Scientist: The target is the ferredoxin-type protein NapF from Oceanithermus, and its sequence is MKRRALLTRLAPKSGRRVLPPYTGAGTDFSPCLSCHGPCVTACEEETGVLARDAQGRPFLDFLRAGCTFCRACLDACPEGVLAEPGRSPLAEVWIETGACLAHQGVVCVACKQACPENAVIFEGMMRPRINEACTGCGLCVPACPVEAVAWSG
The starting binder, a minibinder, is QLIKILIKILIKFLIKVLINFIEFQIEMKELKEIKKKKNLSKEEKEFIKKQAKSYILQFKVNFRIEYDKFKRKIKKEIRKFKKQ

Predicted starting complex, target first:
Amino acid sequence: MKRRALLTRLAPKSGRRVLPPYTGAGTDFSPCLSCHGPCVTACEEETGVLARDAQGRPFLDFLRAGCTFCRACLDACPEGVLAEPGRSPLAEVWIETGACLAHQGVVCVACKQACPENAVIFEGMMRPRINEACTGCGLCVPACPVEAVAWSG
Amino acid sequence: QLIKILIKILIKFLIKVLINFIEFQIEMKELKEIKKKKNLSKEEKEFIKKQAKSYILQFKVNFRIEYDKFKRKIKKEIRKFKKQ
Repeated sequence: MKRRALLTRLAPKSGRRVLPPYTGAGTDFSPCLSCHGPCVTACEEETGVLARDAQGRPFLDFLRAGCTFCRACLDACPEGVLAEPGRSPLAEVWIETGACLAHQGVVCVACKQACPENAVIFEGMMRPRINEACTGCGLCVPACPVEAVAWSG
Repeated sequence: QLIKILIKILIKFLIKVLINFIEFQIEMKELKEIKKKKNLSKEEKEFIKKQAKSYILQFKVNFRIEYDKFKRKIKKEIRKFKKQ
């Protein structure tokens, strides 16, 4: 499987690129252009949520994984681009109600079960919504059987 | 020993696959019992089909997630062993 080429040519992400958890507003990614990407290699051994763009800049891709805040990418970065303090929320995450099975009346709790922060609440017993406890980790995105969970950095 | 560690990871994965399959079978059996009732409206029959499709999709997603975790754990342990 041509994993890197496939990742860079897949359907566009929902919204803006999601930066890694150990970055800030002024983070300079220029050293990543010449870096071999040990942050991604380290993340692949944990969740695999971290990917690199064509310029070597790391970003979170929630299509198949979410972030557990494990620090593996931070510990692996040789350039100091990734650094403490971390940040939260990593992304805005929301449920597209038109696609959501639960909003259509089907029993589904996949996103709630995937959320470690209990940020998914059910309004009226059948309508999940993501509240302010969300860390933007993206774990609920790949758990949704109909891709109803969208996100943006 | 590497082999013993890999066997433990495989067994844990197979247990999770079995649990996922059992839960799926229970869900589908419940829908089959509901479907056997006479007097179901057209709307009720359509809901049952939609719920069944949802359980199938949930089973597939859960399997993919656990399989990806399993592959990553195996790769991690092999790499650790090669470095020792």
Colleague: Nothing here comes from a bench measurement: the structures and the binding outcomes are all computed predictions.

Scientist: Start with Leu57Ile/Ile65Leu/Lys75Asp, all on the binder's long second helix. Would one anticipate this variant to bind the target less well than the starting design?
Colleague: Yes, much weaker binding is predicted, so the starting design stays the current lead. Ile57 still touches the target's Pro145, and Leu65 keeps Ala143 and adds Pro142. Position 75 has no steady contact before or after. The losses are elsewhere: the binder's Arg64 no longer reaches the target's Arg64 or the backbone of Pro142, and the binder's Arg72 loses its packing on Glu44. One possible reason is the new negative charge at 75, on a stretch of helix that faces target glutamates. The three mutations came together, so none can be blamed alone.

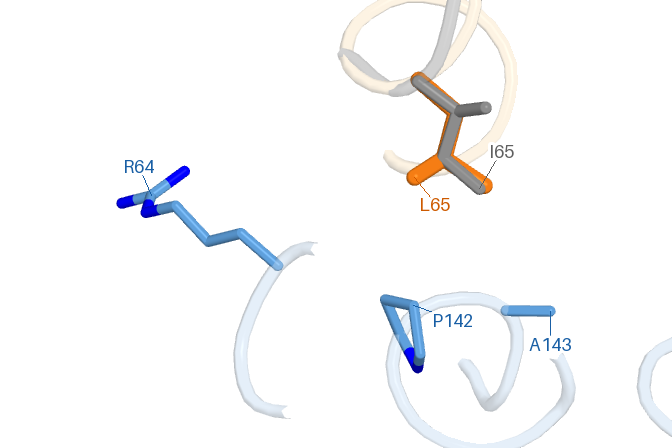
Ile65Leu on the binder, with the old side chain in gray, the new one in orange and the target's Arg64, Pro142 and Ala143 in blue. These views use one predicted model apiece and draw its polar contacts as dashes; the discussion ignores those that don't recur across predictions.

Scientist: Next, Lys50Tyr/Gln58Pro/Arg72Asp, again on the second helix. Is it a poorer binder of the target than the current lead?
Colleague: Yes, a far poorer binder by prediction, and the lead is unchanged. In the lead, Lys50 hydrogen-bonds to the target's Gln104 and packs against Val106, Gln58 rests on Pro145, and Arg72 hydrogen-bonds to the backbone of Glu44 and Thr47. The model can't place the variant reliably, so its new contacts are unreadable. A likely contributor is proline in mid-helix, which tends to disrupt the helix, though the other two changes may matter as much.

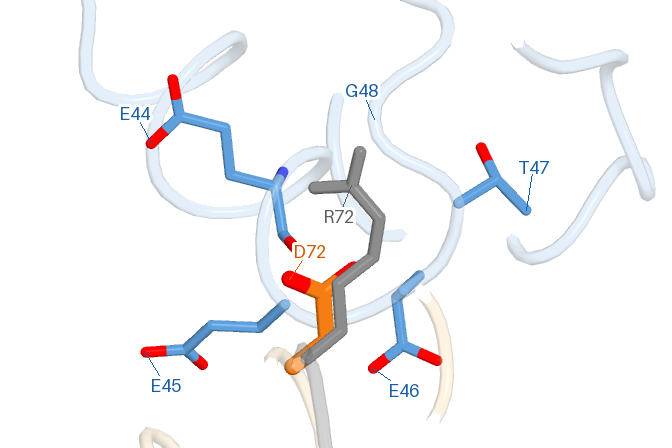
Arg72Asp, laid onto the earlier design's pose, near the target's Glu44, Glu45, Glu46, Thr47 and Gly48.

Scientist: Is the Ser54Arg/Arg72Gln variant predicted to strengthen or weaken binding to the target?
Colleague: Predicted to weaken it, by a large margin, so the lead stands. Ser54 sits lightly against the target's Leu101, Val106 and Val107, while Arg72 holds the backbone at Glu44 and Thr47. No trustworthy pose comes back for the variant. I'd infer that a long, charged arginine suits that greasy patch poorly, but the loss of Arg72 is tangled up with it.

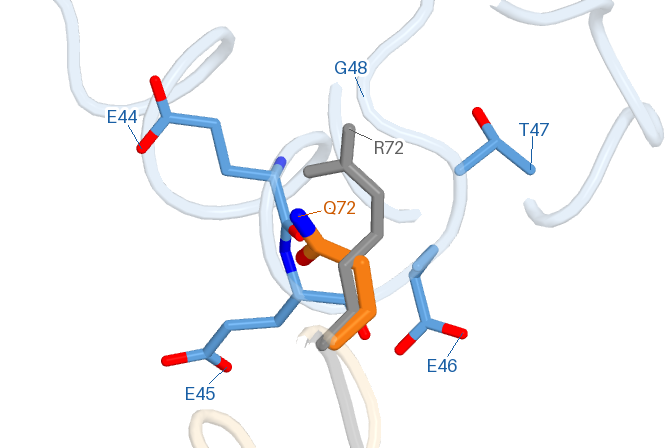
Arg72Gln, laid onto the earlier design's pose, with the target's Glu44, Glu45, Glu46, Thr47 and Gly48.

Scientist: Now Gln51Thr/Arg64His/Ile65Leu. Is binding to the target preserved?
Colleague: Yes, essentially preserved in the prediction, though with no gain, so the lead doesn't change. Gln51 had hydrogen-bonded to the backbone of the target's Val107; Thr51 only packs there. His64 makes no steady contact, so the binder loses Arg64's hydrogen bond to the backbone of Pro142. In return, Leu65 touches both Pro142 and Ala143, Phe47 picks up Gly105, and Ser54 now hydrogen-bonds to the backbone of Val107. My inference is that these gains roughly offset the losses.

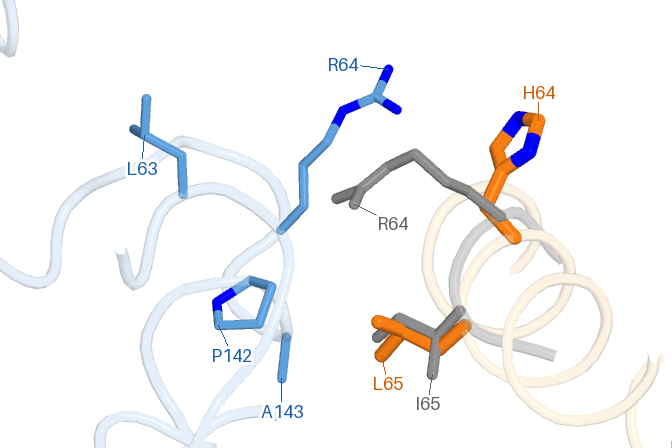
Ile65Leu and Arg64His, with the target's Leu63, Arg64, Pro142 and Ala143.

Scientist: Is the Lys50Leu/Ser54Glu variant a stronger binder?
Colleague: No, it's predicted to be a much weaker one, and the lead is kept. Lys50 gives up its hydrogen bond to the target's Gln104, which leucine's side chain can't replace, and Glu54 puts a charge where serine lay near Leu101, Val106 and Val107. That charge beside hydrophobic residues is a plausible cost. The variant's own pose is too uncertain to show which change matters more.

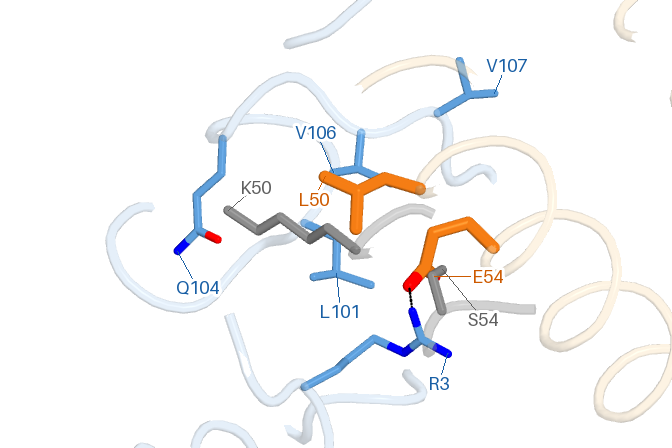
Ser54Glu and Lys50Leu, with the target's Arg3, Leu101, Gln104, Val106 and Val107.

Scientist: Can I order Leu57Lys/Arg79Asp without worrying about losing binding?
Colleague: No, the prediction is a large drop, so the lead remains. Leu57 packs on the target's Pro145, and Arg79, near the far end of the helix, forms a salt bridge with Glu45. Asp79 would set negative against negative there, which probably hurts. Lysine at 57 may add its own penalty, and with no dependable pose the two can't be separated.

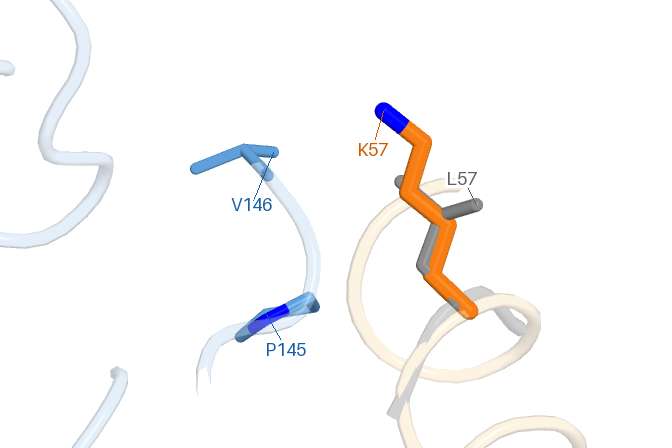
Leu57Lys, laid onto the earlier design's pose, with the target's Pro145 and Val146.

Scientist: Would one anticipate Lys50Val/Val61Thr/Arg72Gln to bind the target less well than the current lead?
Colleague: Yes, far less well by prediction, and the lead holds. Lys50 and Arg72 both lose side chains that hydrogen-bond to the target, at Gln104 and at the backbone of Glu44 and Thr47. Val61 had packed on Ala143. Valine can't hydrogen-bond through its side chain, and glutamine has no positive charge to offer the glutamates, so losing polar contacts is the likeliest theme. The pose is again unreliable, and Val61Thr can't be judged from this mixture.

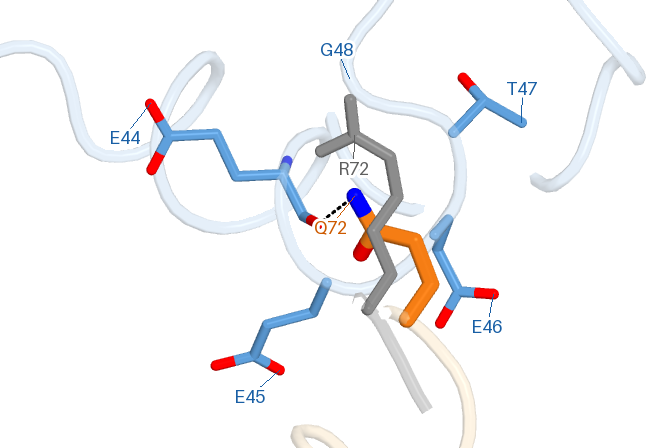
Arg72Gln, with the target's Glu44, Glu45, Glu46, Thr47 and Gly48.

Scientist: Is Ser54Ala/Arg64Asn/Lys76Phe a poorer binder than the current lead?
Colleague: Yes, much poorer as modelled, so nothing is carried forward. Lys76 makes a salt bridge with the target's Glu46 and packs on Glu45; phenylalanine has no charge to do that, which is my best guess at the cause. The binder's Arg64 also gives up a side chain that bonds to the backbone of Pro142. Ser54Ala is a small change at a light contact, but the uncertain pose doesn't clear or convict it.

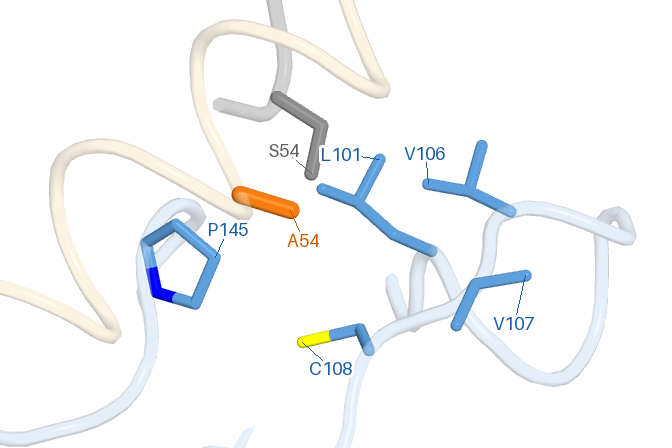
Ser54Ala, with the target's Leu101, Val106, Val107, Cys108 and Pro145.

Scientist: Is the Gln58Ser/Arg72His/Arg79Asn variant predicted to strengthen or weaken binding?
Colleague: Weaken it, and heavily, so the lead stays put. Two arginines that work the acidic Glu44 to Glu46 stretch go at once: Arg72 at the backbone of Glu44 and Thr47, and Arg79 in its salt bridge with Glu45. Less positive charge facing those glutamates is a reasonable explanation. Ser58 is also shorter than the glutamine that rested on Pro145. The model offers no firm pose, so the shares stay unknown.

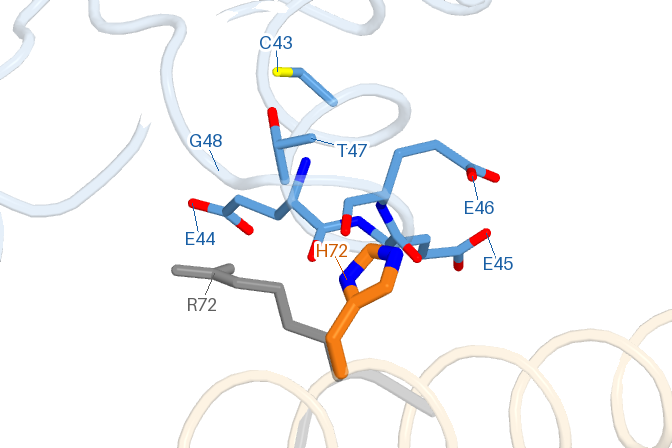
Arg72His, laid onto the earlier design's pose, with the target's Cys43, Glu44, Glu45, Glu46, Thr47 and Gly48.

Scientist: Is binding to the target preserved in Phe47Val/Val61Asp?
Colleague: No, it's greatly reduced in the prediction, and the lead is unchanged. Phe47 packs on the target's Val106 and Val61 on Ala143. Valine is smaller than phenylalanine, and aspartate brings a charge to a spot that had a hydrophobic contact. I'd suspect the aspartate, but the pair was changed together and the resulting pose isn't dependable.

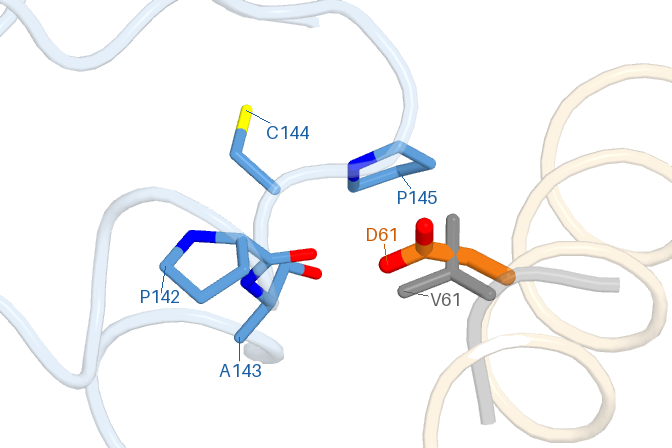
Val61Asp, with the target's Pro142, Ala143, Cys144 and Pro145.

Scientist: A single mutation now: Asn62Lys, in the middle of the second helix. Is it a stronger binder?
Colleague: Yes, predicted to be stronger, and it becomes the current lead. Asn62 had no steady contact with the target, whereas Lys62 hydrogen-bonds to Gln113. The binder's Arg64 stops packing on the target's Arg64, but keeps its bond to the backbone of Pro142. Since this is the only change, the predicted gain belongs to it, and the longer side chain reaching a polar partner is the probable reason.

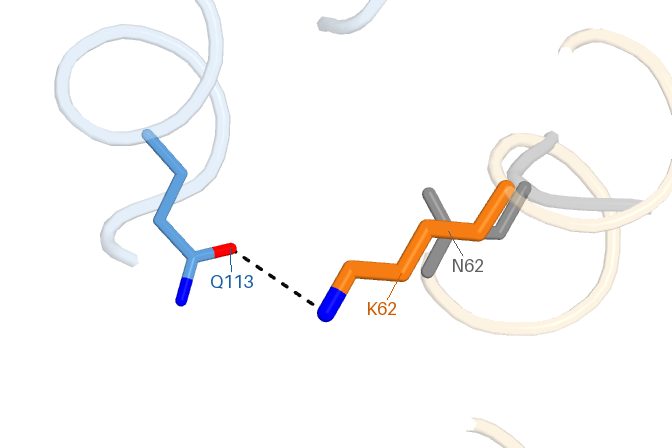
Asn62Lys, with the target's Gln113.

Scientist: On top of Lys62, can I order Arg72Lys/Arg79Ala without worrying about losing binding?
Colleague: No, binding is expected to drop sharply, and the Lys62 design remains the lead. Arg72 bonds to the backbone of the target's Glu44 and Thr47; lysine keeps the charge but has a different, smaller head group. Alanine at 79 can't form the salt bridge with Glu45, a likely part of the loss. Whether Lys72 would be tolerated alone is left open, as the pose is not a confident one.

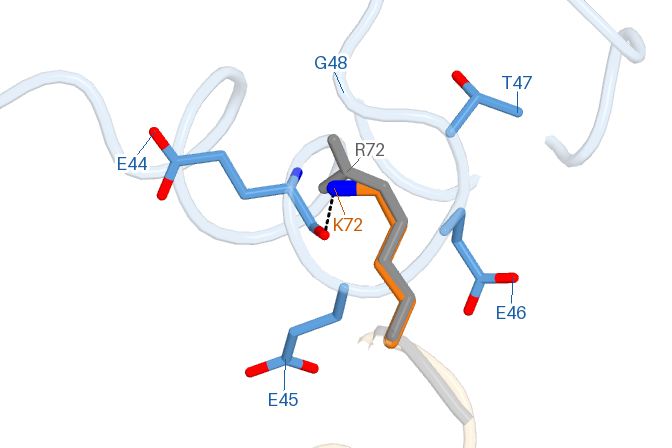
Arg72Lys, with the target's Glu44, Glu45, Glu46, Thr47 and Gly48.

Scientist: Would one anticipate Ser54Ala/Val61Thr to bind less well than the current lead?
Colleague: No, better binding is predicted, and this pair is carried forward as the new lead. The contacts barely move: Ala54 still brushes Leu101 and Val106 but not Val107, and Thr61 packs on Ala143 and Pro145 just as Val61 did. So the contacts don't really explain the gain, and it can't be assigned to either mutation. Both had also appeared in variants predicted to be far worse, which suggests their companions did the damage there.

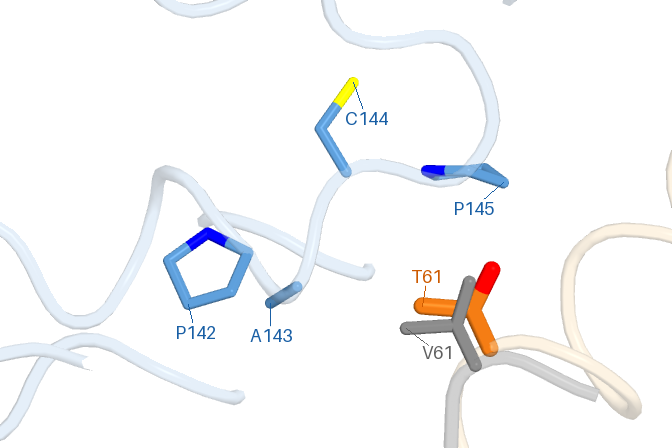
Val61Thr, with the target's Pro142, Ala143, Cys144 and Pro145.

Scientist: Then Ile3Gln/Ile34Met/Gln58Ile, the first two on the first helix. Is it a poorer binder than the current lead?
Colleague: No, it's a better binder by prediction, and it takes over as the lead. Positions 3 and 34 have no steady contact with the target before or after. Gln58 had hydrogen-bonded to the backbone of Val107 while packing on Cys108 and Pro145; Ile58 gives up the bond and keeps the packing. Lys50 also gains a hydrogen bond to the backbone of Gln104. A hydrophobic side chain plausibly suits the Cys108 and Pro145 surface, but the three changes share the credit.

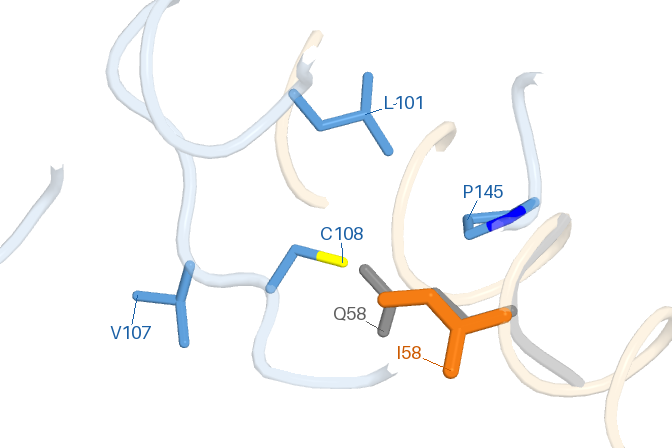
Gln58Ile, with the target's Leu101, Val107, Cys108 and Pro145.

Scientist: Is Tyr55Lys/Ile58Ser/Arg64Glu predicted to strengthen or weaken binding?
Colleague: Weaken it, by a large margin, so the lead is kept. Lys55 grazes Val107 much as Tyr55 did. Ser58 only skims Pro145 and loses Cys108. Glu64 might look attractive opposite the target's Arg64, yet it makes no steady contact and forfeits the bond to the backbone of Pro142. Bonds from Lys50 to Gln104 and Lys62 to Gln113 vanish too, as does Asp68's salt bridge with the target's Arg64. The small, polar serine is one probable weakness among several.

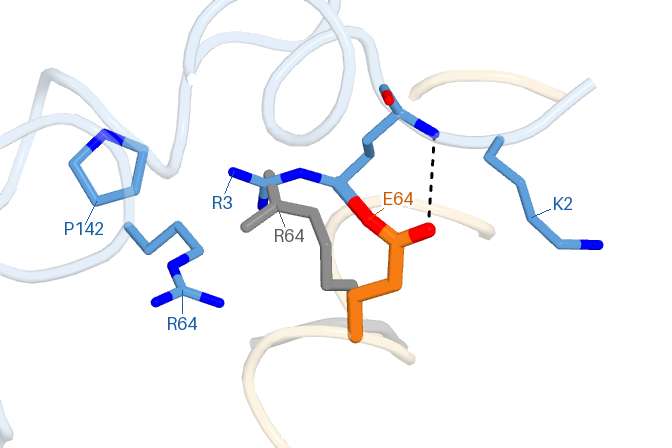
Arg64Glu, with the target's Lys2, Arg3, Arg64 and Pro142.

Scientist: Is binding preserved with Ile58Val alone?
Colleague: Yes, essentially preserved in the prediction, so the Ile58 design stays the lead. Val58 keeps Pro145 and trades Cys108 for Ala110. Phe47 regains Val106 and Leu57 regains Pro145, while Asp68 loses its salt bridge with the target's Arg64. Valine is a slightly smaller hydrophobic side chain, so a near-even trade is a sensible reading.

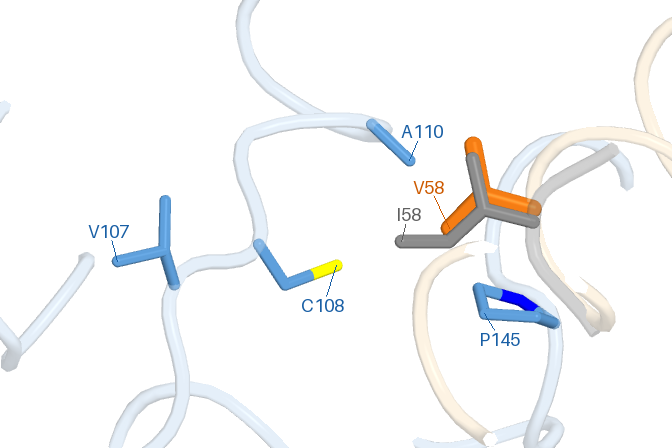
Ile58Val, with the target's Val107, Cys108, Ala110 and Pro145.

Scientist: Is the Lys49Arg variant a stronger binder?
Colleague: No, it's predicted to bind about as well, and the lead stays. Neither side chain touches the target steadily, and the positive charge is unchanged. Neighbouring Lys50 loses its bond to the backbone of Gln104 and its packing on Val106, yet the predicted outcome hardly shifts. The contacts don't explain that.

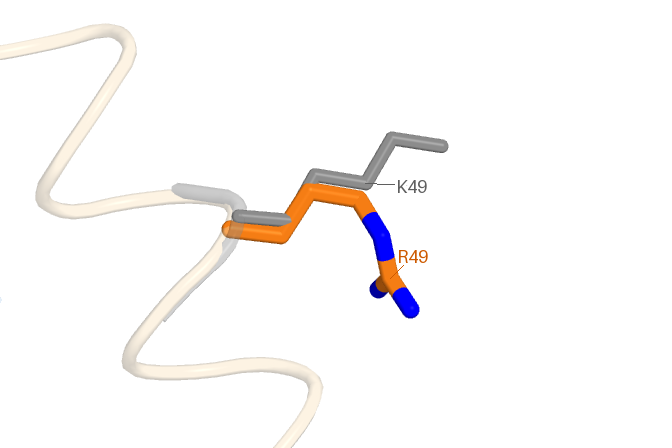
Lys49Arg on the binder, with no target residue close enough to be drawn.

Scientist: And Lys38Gly/Asn39Gly, in the loop between the helices: can I order it without worrying about losing binding?
Colleague: Yes, binding should hold steady by prediction, though it doesn't improve, so the lead remains. Neither position has a steady contact before or after, which fits the flat result.

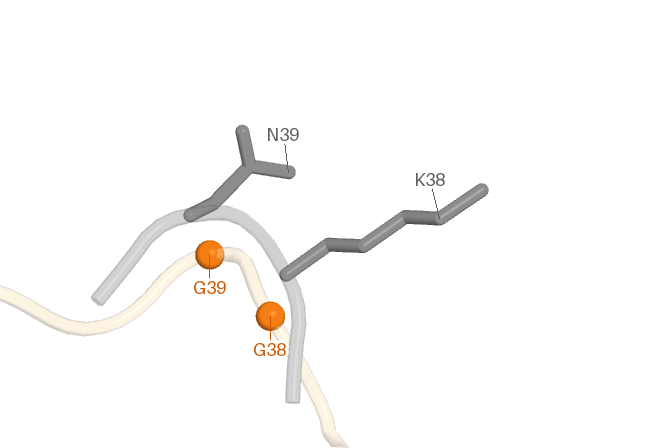
Lys38Gly and Asn39Gly in the binder's loop, with no target residue close enough to be drawn.

Scientist: That was the last one. Which design comes out best?
Colleague: The one carrying Ile3Gln, Ile34Met, Ser54Ala, Gln58Ile, Val61Thr and Asn62Lys. It is predicted to bind far better than the starting design, with a confident modelled interface: QLQKILIKILIKFLIKVLINFIEFQIEMKELKEMKKKKNLSKEEKEFIKKQAKAYILIFKTKFRIEYDKFKRKIKKEIRKFKKQ

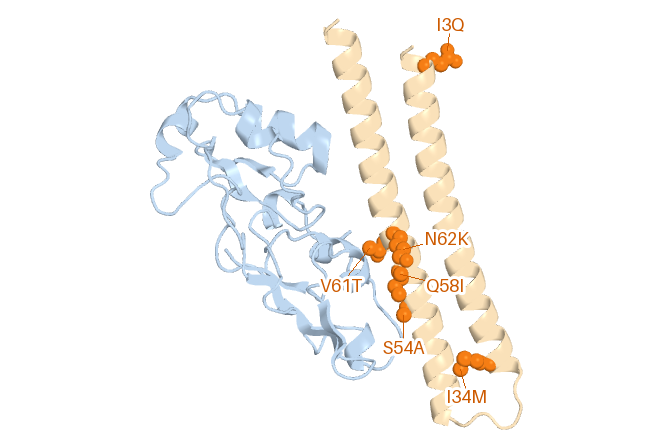
The whole final complex, target in pale blue and binder in pale orange, with the side chains that differ from the start as orange spheres.

Scientist: So what does this target want from a binder?
Colleague: The predictions favor one long helix with two characters. Towards its far end, they favor positive side chains against the target's Glu44 to Thr47 stretch: Arg72 on the backbone, Lys76 and Arg79 in salt bridges with Glu46 and Glu45. Every variant that changed any of these three fell sharply, even with lysine at 72, but always with other mutations alongside.

Nearer the helix's start, they favor small or hydrophobic side chains against Val106, Val107, Cys108 and Pro145. Isoleucine or valine suits position 58, while proline and serine appeared only in variants that dropped. Alanine works at 54; arginine and glutamate there came with large losses. Threonine is accepted at 61, and the one variant with aspartate there did badly.

Among the polar contacts, Lys62 to Gln113 is the clearest lesson, because it was tested alone. Lys50 is worth keeping, since tyrosine, leucine and valine all came with large drops, though never in isolation. Arg64 is less clear: histidine was tolerated in one combination, while asparagine and glutamate sat in poor ones. What to avoid, then, is acid facing the glutamates, charge on the hydrophobic patch, and proline within the helix.